# Mutating a minibinder against an ACT domain-containing protein

Our target is an ACT domain-containing protein from Eubacteriales.

Target sequence: MKGILTVVGRDEIGIIAGISNALSKLNINILDVNQTIMNSHFTMFMVVDLVRSDFSFDEIKNELTNLGKKMNLDIKIQREEIFESMHNI

Starting binder: GKIRVKFYDPNGNYIVTVDAENEIEAIFLKLAYQLFEKYSKGGKFDPEKAKKLIKKYKKELKENQ

Predicted starting complex, target first:
């Protein structure tokens, strides 16, 4: 099962490092990263692999939401299936 | 107030307008569109799939609140 992680917030040092560390502790592998600045906001999405995580999707979602609150970022995660068109081509 | 976000295909043709509740939601909607464009394989852009994705993603954002 793959997830799509999206991050929006103020561009500050250590965002990618903090998120990568949290994903590692959740046993989530990063498959792809795309980062840019959009309307003066740090914006990033990651494709992640959830197969090896011992945590439920709801637990992962809660942990990432809490991380976002700690880092003053908006962090969202969805199952890849919400992006069905990405697989039907 | 609400922010109107307009989406265009790679050729500049209009697809859809969606109301975002704030600037952060507008940015998330634009990110979802970037995902669609980047991971659309075969180079075949389908404006109806793009419209459906944007609306579904907006609904999912509210459920993640």
């Amino acid at each position: 099962m793959k997830g799509i992680l999206t991050v929006v917030g103020r561009d500050e040092i250590g965002i990618i490092a903090g998120i990568s560390n949290a994903l590692s502790k959740l046993n989530i592998n990063i498959l792809d990263v795309n980062q840019t600045i959009m309307n003066s906001h740090f914006t990033m999405f990651m494709v992640v692999d959830l197969v090896r995580s011992d945590f439920s999707f709801d637990e992962i979602k809660n942990e990432l939401t809490n991380l976002g609150k700690k880092m003053n970022l908006d962090i969202k995660i969805q199952r890849e299936e919400i992006f069905e068109s990405m697989h039907n081509i | 107030g609400k922010i109107r976000v307009k989406f265009y295909d790679p050729n500049g043709n209009y697809i859809v307008t969606v109301d975002a509740e704030n600037e952060i939601e507008a940015i998330f909607l634009k990110l979802a569109y970037q995902l669609f464009e980047k991971y659309s394989k075969g180079g075949k852009f389908d404006p109806e799939k793009a419209k459906k994705l944007i609306k579904k993603y907006k609904k999912e954002l509210k459920e993640n609140q």

Every structure and every effect on binding here is a computational prediction, not a measurement.

## I27A and E60Y

We begin with binder mutations I27A and E60Y, which together are predicted to impair binding. Originally, Ile27 in the binder's first helix touches target Val8 and His41, while Glu60 in its second helix meets target Ile82. The variant cannot be placed reliably, and we cannot blame either mutation alone.

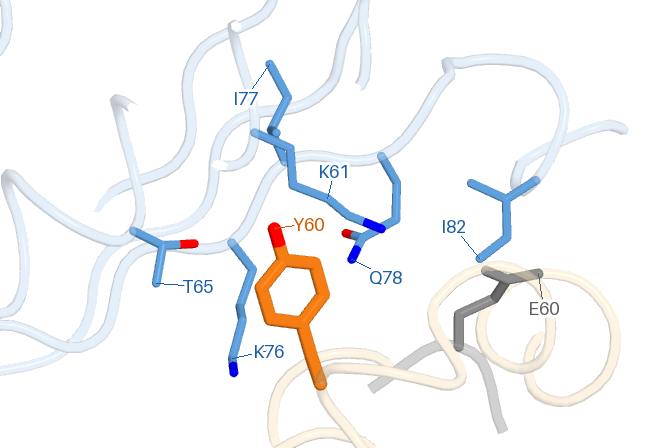
E60Y laid onto the earlier pose near target Gln78 and Ile82, with the old side chain gray, the new one orange and target residues blue. Each close-up shows one of several predicted models, with close polar atoms joined by dashes; some don't hold up in repeat predictions, and the text doesn't count them.

## Y39L and N64L

Back on the starting design, Y39L with N64L is expected to reduce affinity. Binder Tyr39 and Asn64 hydrogen-bond to target Asp32 and Lys61, respectively. Leucine side chains can make neither bond, which may be why no dependable pose emerges.

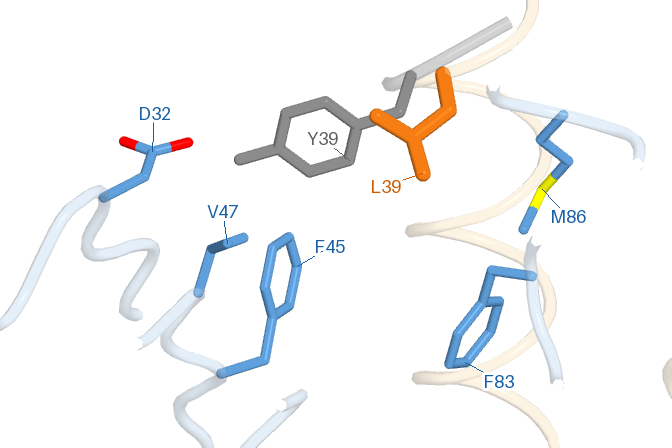
Y39L beside target Asp32, Phe45, Val47 and Met86.

## L31D and Y39F

Combining L31D with Y39F is predicted to be harmful. Binder Leu31 rests against target Met38 and Thr43, where burying a charge would probably be costly, and phenylalanine lacks the hydroxyl that bonds to target Asp32. Either could matter, but the variant's placement is uncertain.

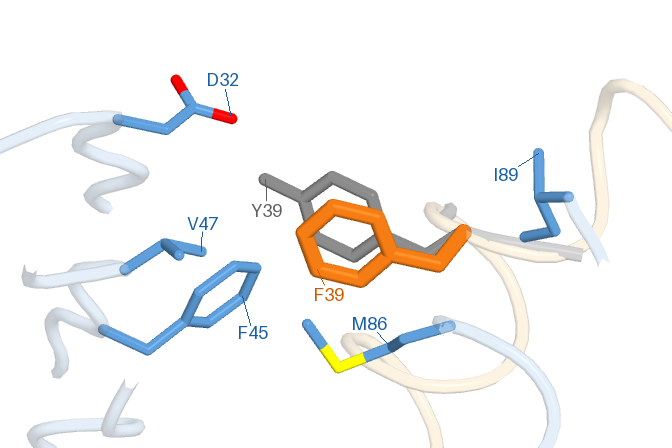
Y39F with target Asp32, Phe45 and Val47.

## I27T and L53W

With I27T and L53W, predicted binding stays about the same. The binder shifts: position 27 trades target Val8 and His41 for Met38, and position 53 trades target Phe83 for Ile82. Binder Ile24 picks up target His41, perhaps compensating. We keep the starting design.

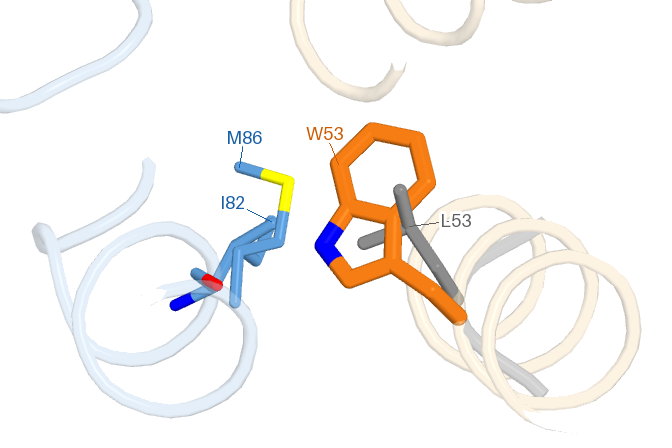
L53W near target Ile82 and Met86, with the old binder laid onto the new pose.

## F28Y and Q34N

F28Y and Q34N are predicted to impair binding. Binder Phe28 lies against target Thr6, Val8, Asp74 and Lys76, whereas binder Gln34 only grazes the surface. That makes position 28 the likelier cause, though we have no trustworthy structure to check.

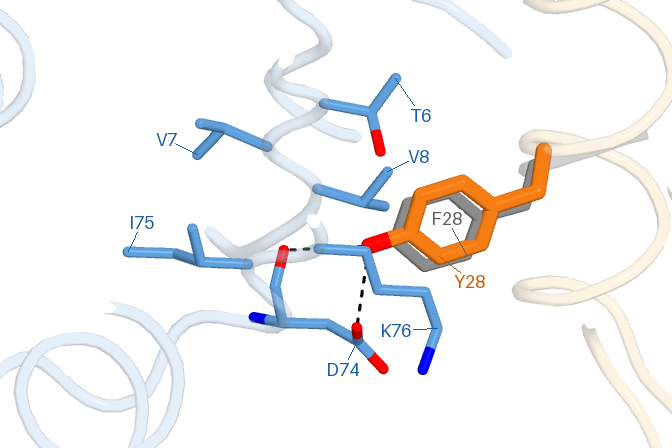
F28Y among target Thr6, Val8, Asp74 and Lys76.

## F36L and E60S

The pair F36L and E60S is predicted to be harmless, with no real gain. Binder Leu36 reaches target Met86, but Ser60 hardly reaches target Ile82, and binder Asn64 loses its hydrogen bond to target Lys61. These changes may cancel, and neither mutation is kept.

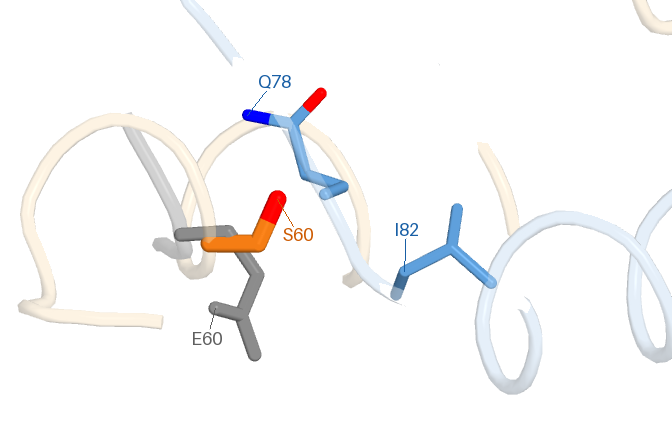
E60S next to target Gln78 and Ile82.

## F28D and F36S

Expected affinity hardly moves with F28D and F36S. In a shifted pose, binder Asp28 forms a salt bridge with target Lys76 but sits near the like charge of Asp74. Binder Ser36 hydrogen-bonds to target His87, while the second helix loses some packing. Gains plausibly offset losses, and the starting design stays.

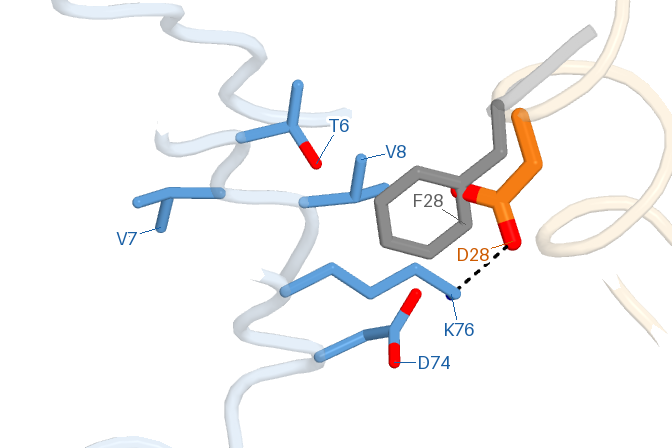
F28D with target Thr6, Asp74 and Lys76.

## F28A and K30R

F28A plus K30R is predicted to be harmful. Alanine removes the ring that covers target Thr6 and Val8 and offers no polar group in return, while arginine replaces a lysine lying against target Met38. Lost packing is a reasonable guess, but the model settles on no convincing arrangement.

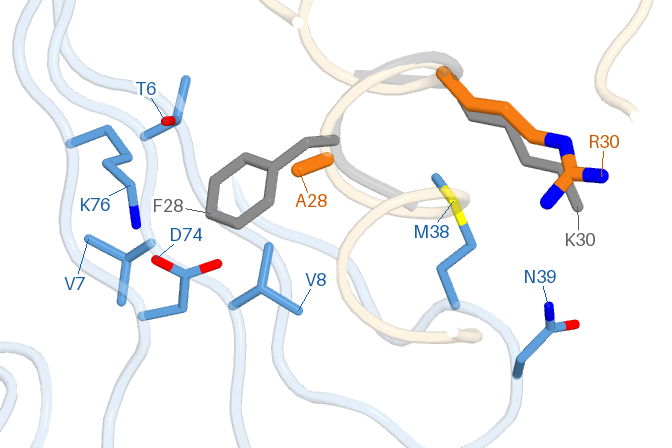
F28A and K30R with target Thr6, Val8, Met38 and Asp74.

## L35R and K38R

Introducing L35R and K38R is expected to reduce affinity. Binder Leu35 occupies a greasy patch of target Ile4, Phe45 and Phe83, and binder Lys38 pairs with target Asp32. Arginine preserves the charge at 38 but seems ill suited to that patch. The resulting pose is unreliable.

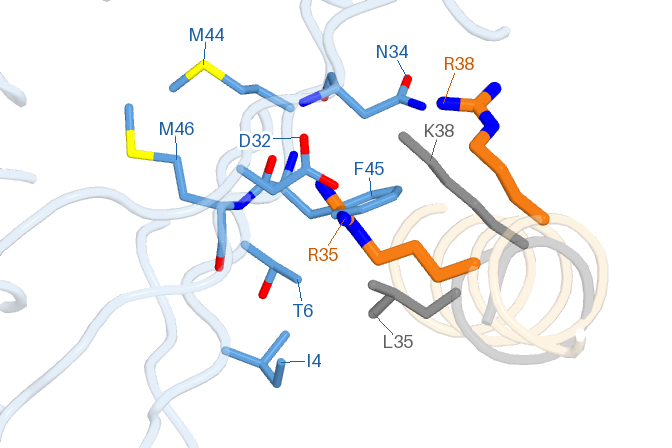
L35R and K38R laid onto the earlier pose, near target Ile4, Asp32 and Phe45.

## Y39W

On its own, Y39W leaves predicted binding essentially unchanged. Tryptophan gives up the hydrogen bond to target Asp32 and contact with Phe45, but reaches target Ile4 and Phe83. New hydrophobic contact may repay the lost bond. Tyrosine stays.

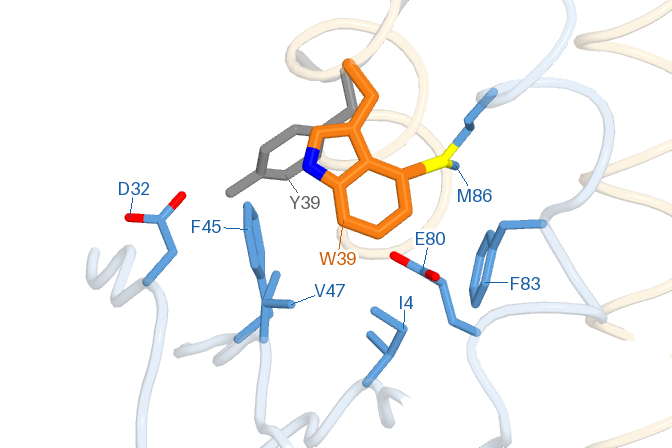
Y39W among target Ile4, Asp32, Val47 and Phe83.

## F28H and E60Y

Together, F28H and E60Y are predicted to improve binding greatly. Binder His28 retains the phenylalanine's packing and adds hydrogen bonds to target Thr6 and Asp74, so a compact polar ring seems to suit this partly polar surface. Binder Tyr60 leaves target Ile82 to lie against Gln78 and hydrogen-bond to the Ile77 backbone.

Remember that E60Y fares poorly alongside I27A, so its company matters, and we cannot divide the credit here. This variant becomes the best design so far.

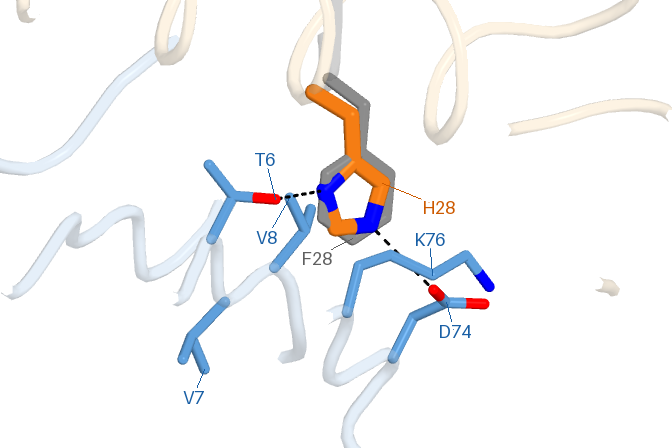
F28H with target Thr6, Val8, Asp74 and Lys76.

## K38R

Added to that design, K38R is predicted to be neutral. Arginine keeps the salt bridge to target Asp32 and adds contact with target Phe45. We leave it behind, but its tolerance suggests that L35R is the problem in the earlier pair.

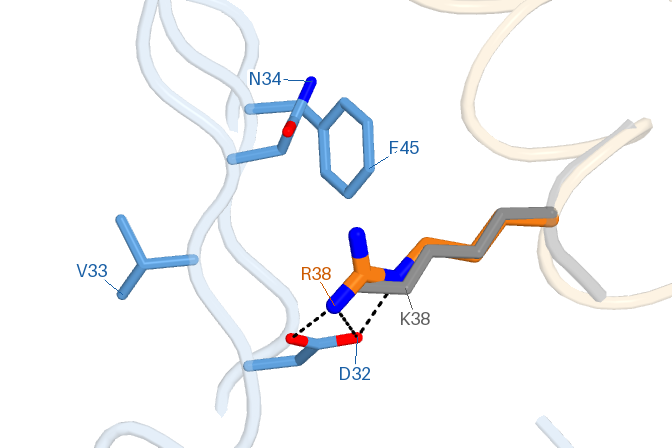
K38R beside target Asp32 and Phe45.

## I27L

I27L is expected to enhance affinity. Both side chains touch target Val8, Met38, His41 and Thr43, so those contacts do not explain the gain. Leucine's different branching may help its neighbors settle, since binder Leu31 now meets target Met38. We carry Leu27 forward.

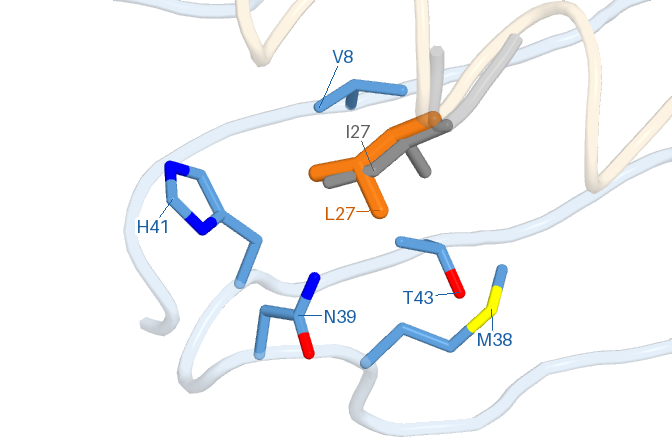
I27L against target Val8, Met38, His41 and Thr43.

## A32I and F36Y

Next come A32I and F36Y, predicted to be very helpful. Binder Ala32 has no consistent contact, whereas isoleucine reaches target Ile4. Position 36 moves from target Met86 to Ser85 and Ile89. Elsewhere, binder Lys49 and Lys56 gain hydrogen bonds to target Ser85 and Ile82, respectively, although some packing is lost.

Filling a hydrophobic gap and securing this edge may both contribute. Both mutations join the best design so far.

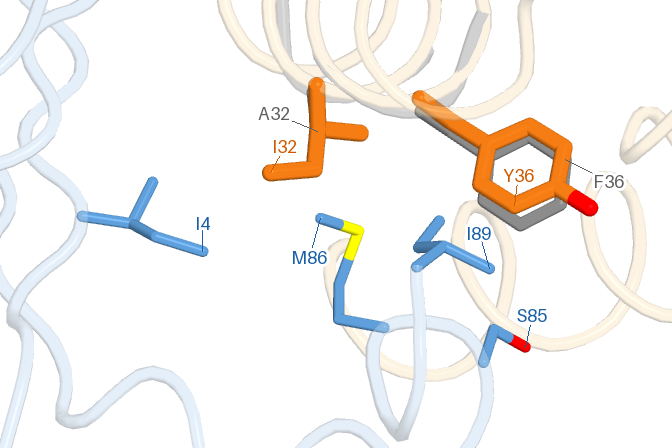
F36Y and A32I with target Ile4, Ser85, Met86 and Ile89.

## L27M and L35I

L27M with L35I is predicted to impair binding. Binder Met27 keeps the same partners, but Ile35 loses target Ile4, and binder Leu31 and Gln34 lose target Met38. Both replacements are hydrophobic, so shape is probably the issue. The leucines stay.

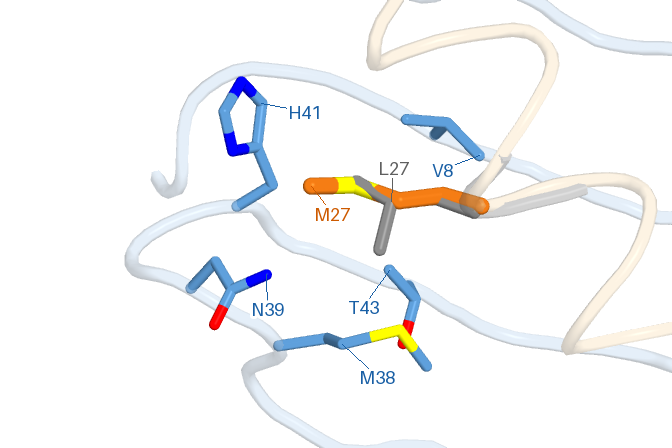
L27M near target Val8, Met38, His41 and Thr43.

## Y57L

The single mutation Y57L is expected to reduce affinity. Leucine still touches target Phe83 but cannot replace tyrosine's hydrogen bond to target Thr6. Binder Lys56, Tyr60 and Asn64 also lose hydrogen bonds, suggesting that Tyr57 steadies the second helix against the target.

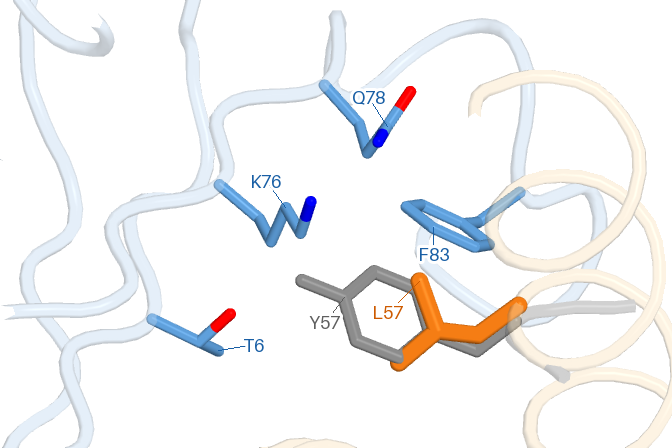
Y57L with target Thr6, Gln78 and Phe83.

## L61A

L61A is predicted to be harmful. Binder Leu61 leans on target Lys76, which alanine only brushes, and the backbone of binder Asn64 loses its hydrogen bond to that lysine. Lysine's long hydrocarbon stem probably benefits from a sizable nonpolar neighbor, and Leu61 stays.

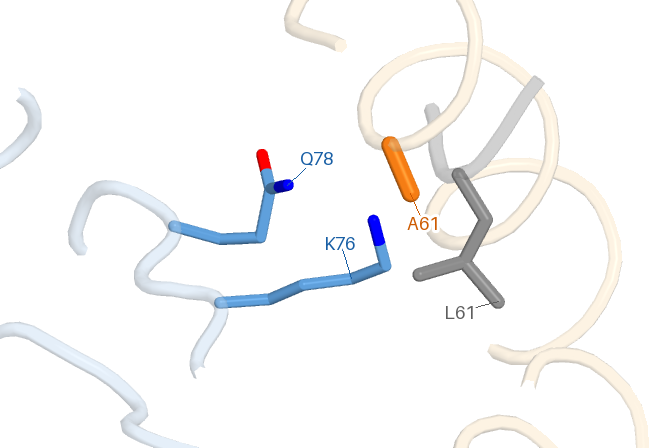
L61A beside target Lys76 and Gln78.

## E23Y and L31Y

E23Y and L31Y are predicted to impair binding severely. Binder Glu23 touches target His41, while Leu31 is surrounded by target Thr6, Met38, Thr43, Met44 and Phe45. Tyrosine may overcrowd that space, but with paired mutations and no credible pose, this remains an inference.

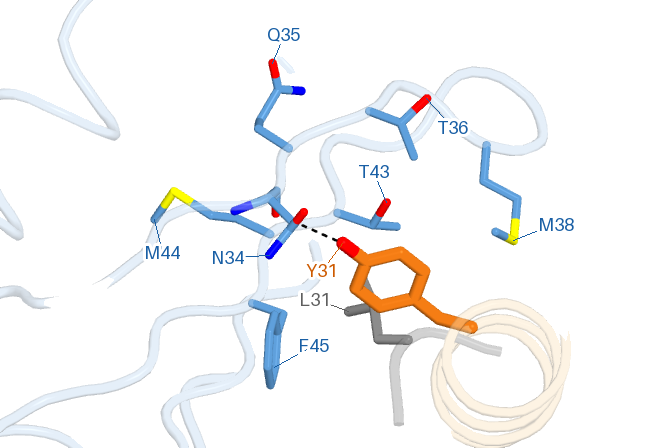
L31Y among target Met38, Thr43, Met44 and Phe45.

## The final design

The best design overall carries I27L, F28H, A32I, F36Y and E60Y. It is predicted to bind far better than the start, with a confidently modelled interface.

Final binder: GKIRVKFYDPNGNYIVTVDAENEIEALHLKLIYQLYEKYSKGGKFDPEKAKKLIKKYKKYLKENQ

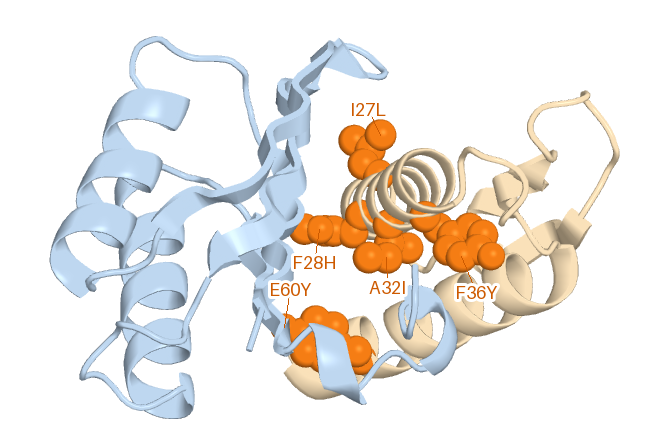
The final complex, with the target pale blue, the binder pale orange and side chains that differ from the start as orange spheres.

## What this target wants

So what do the predictions favor? On the binder's first helix, they favor well-fitted aliphatic side chains: Leu27, Leu31, Ile32 and Leu35 cover the target strands around Ile4, Val8, Met38 and Phe45. Beside them, they favor histidine at 28, bonding to target Thr6 and Asp74, and tyrosine at 36, against target Ser85 and Ile89. Position 38 accepts lysine or arginine opposite target Asp32, and position 39 accepts tyrosine or tryptophan.

On the second helix, they favor tyrosines that both pack and hydrogen-bond, at 57 toward target Thr6 and at 60 toward the target's Ile77 backbone, with leucine at 61 against target Lys76. The gains at 28 and 60, and at 32 and 36, are seen only as pairs.

The predictions argue against trimming binder Tyr57 or Leu61. Less directly, they warn against charge or extra bulk at 31, and against charge or altered branching at 35.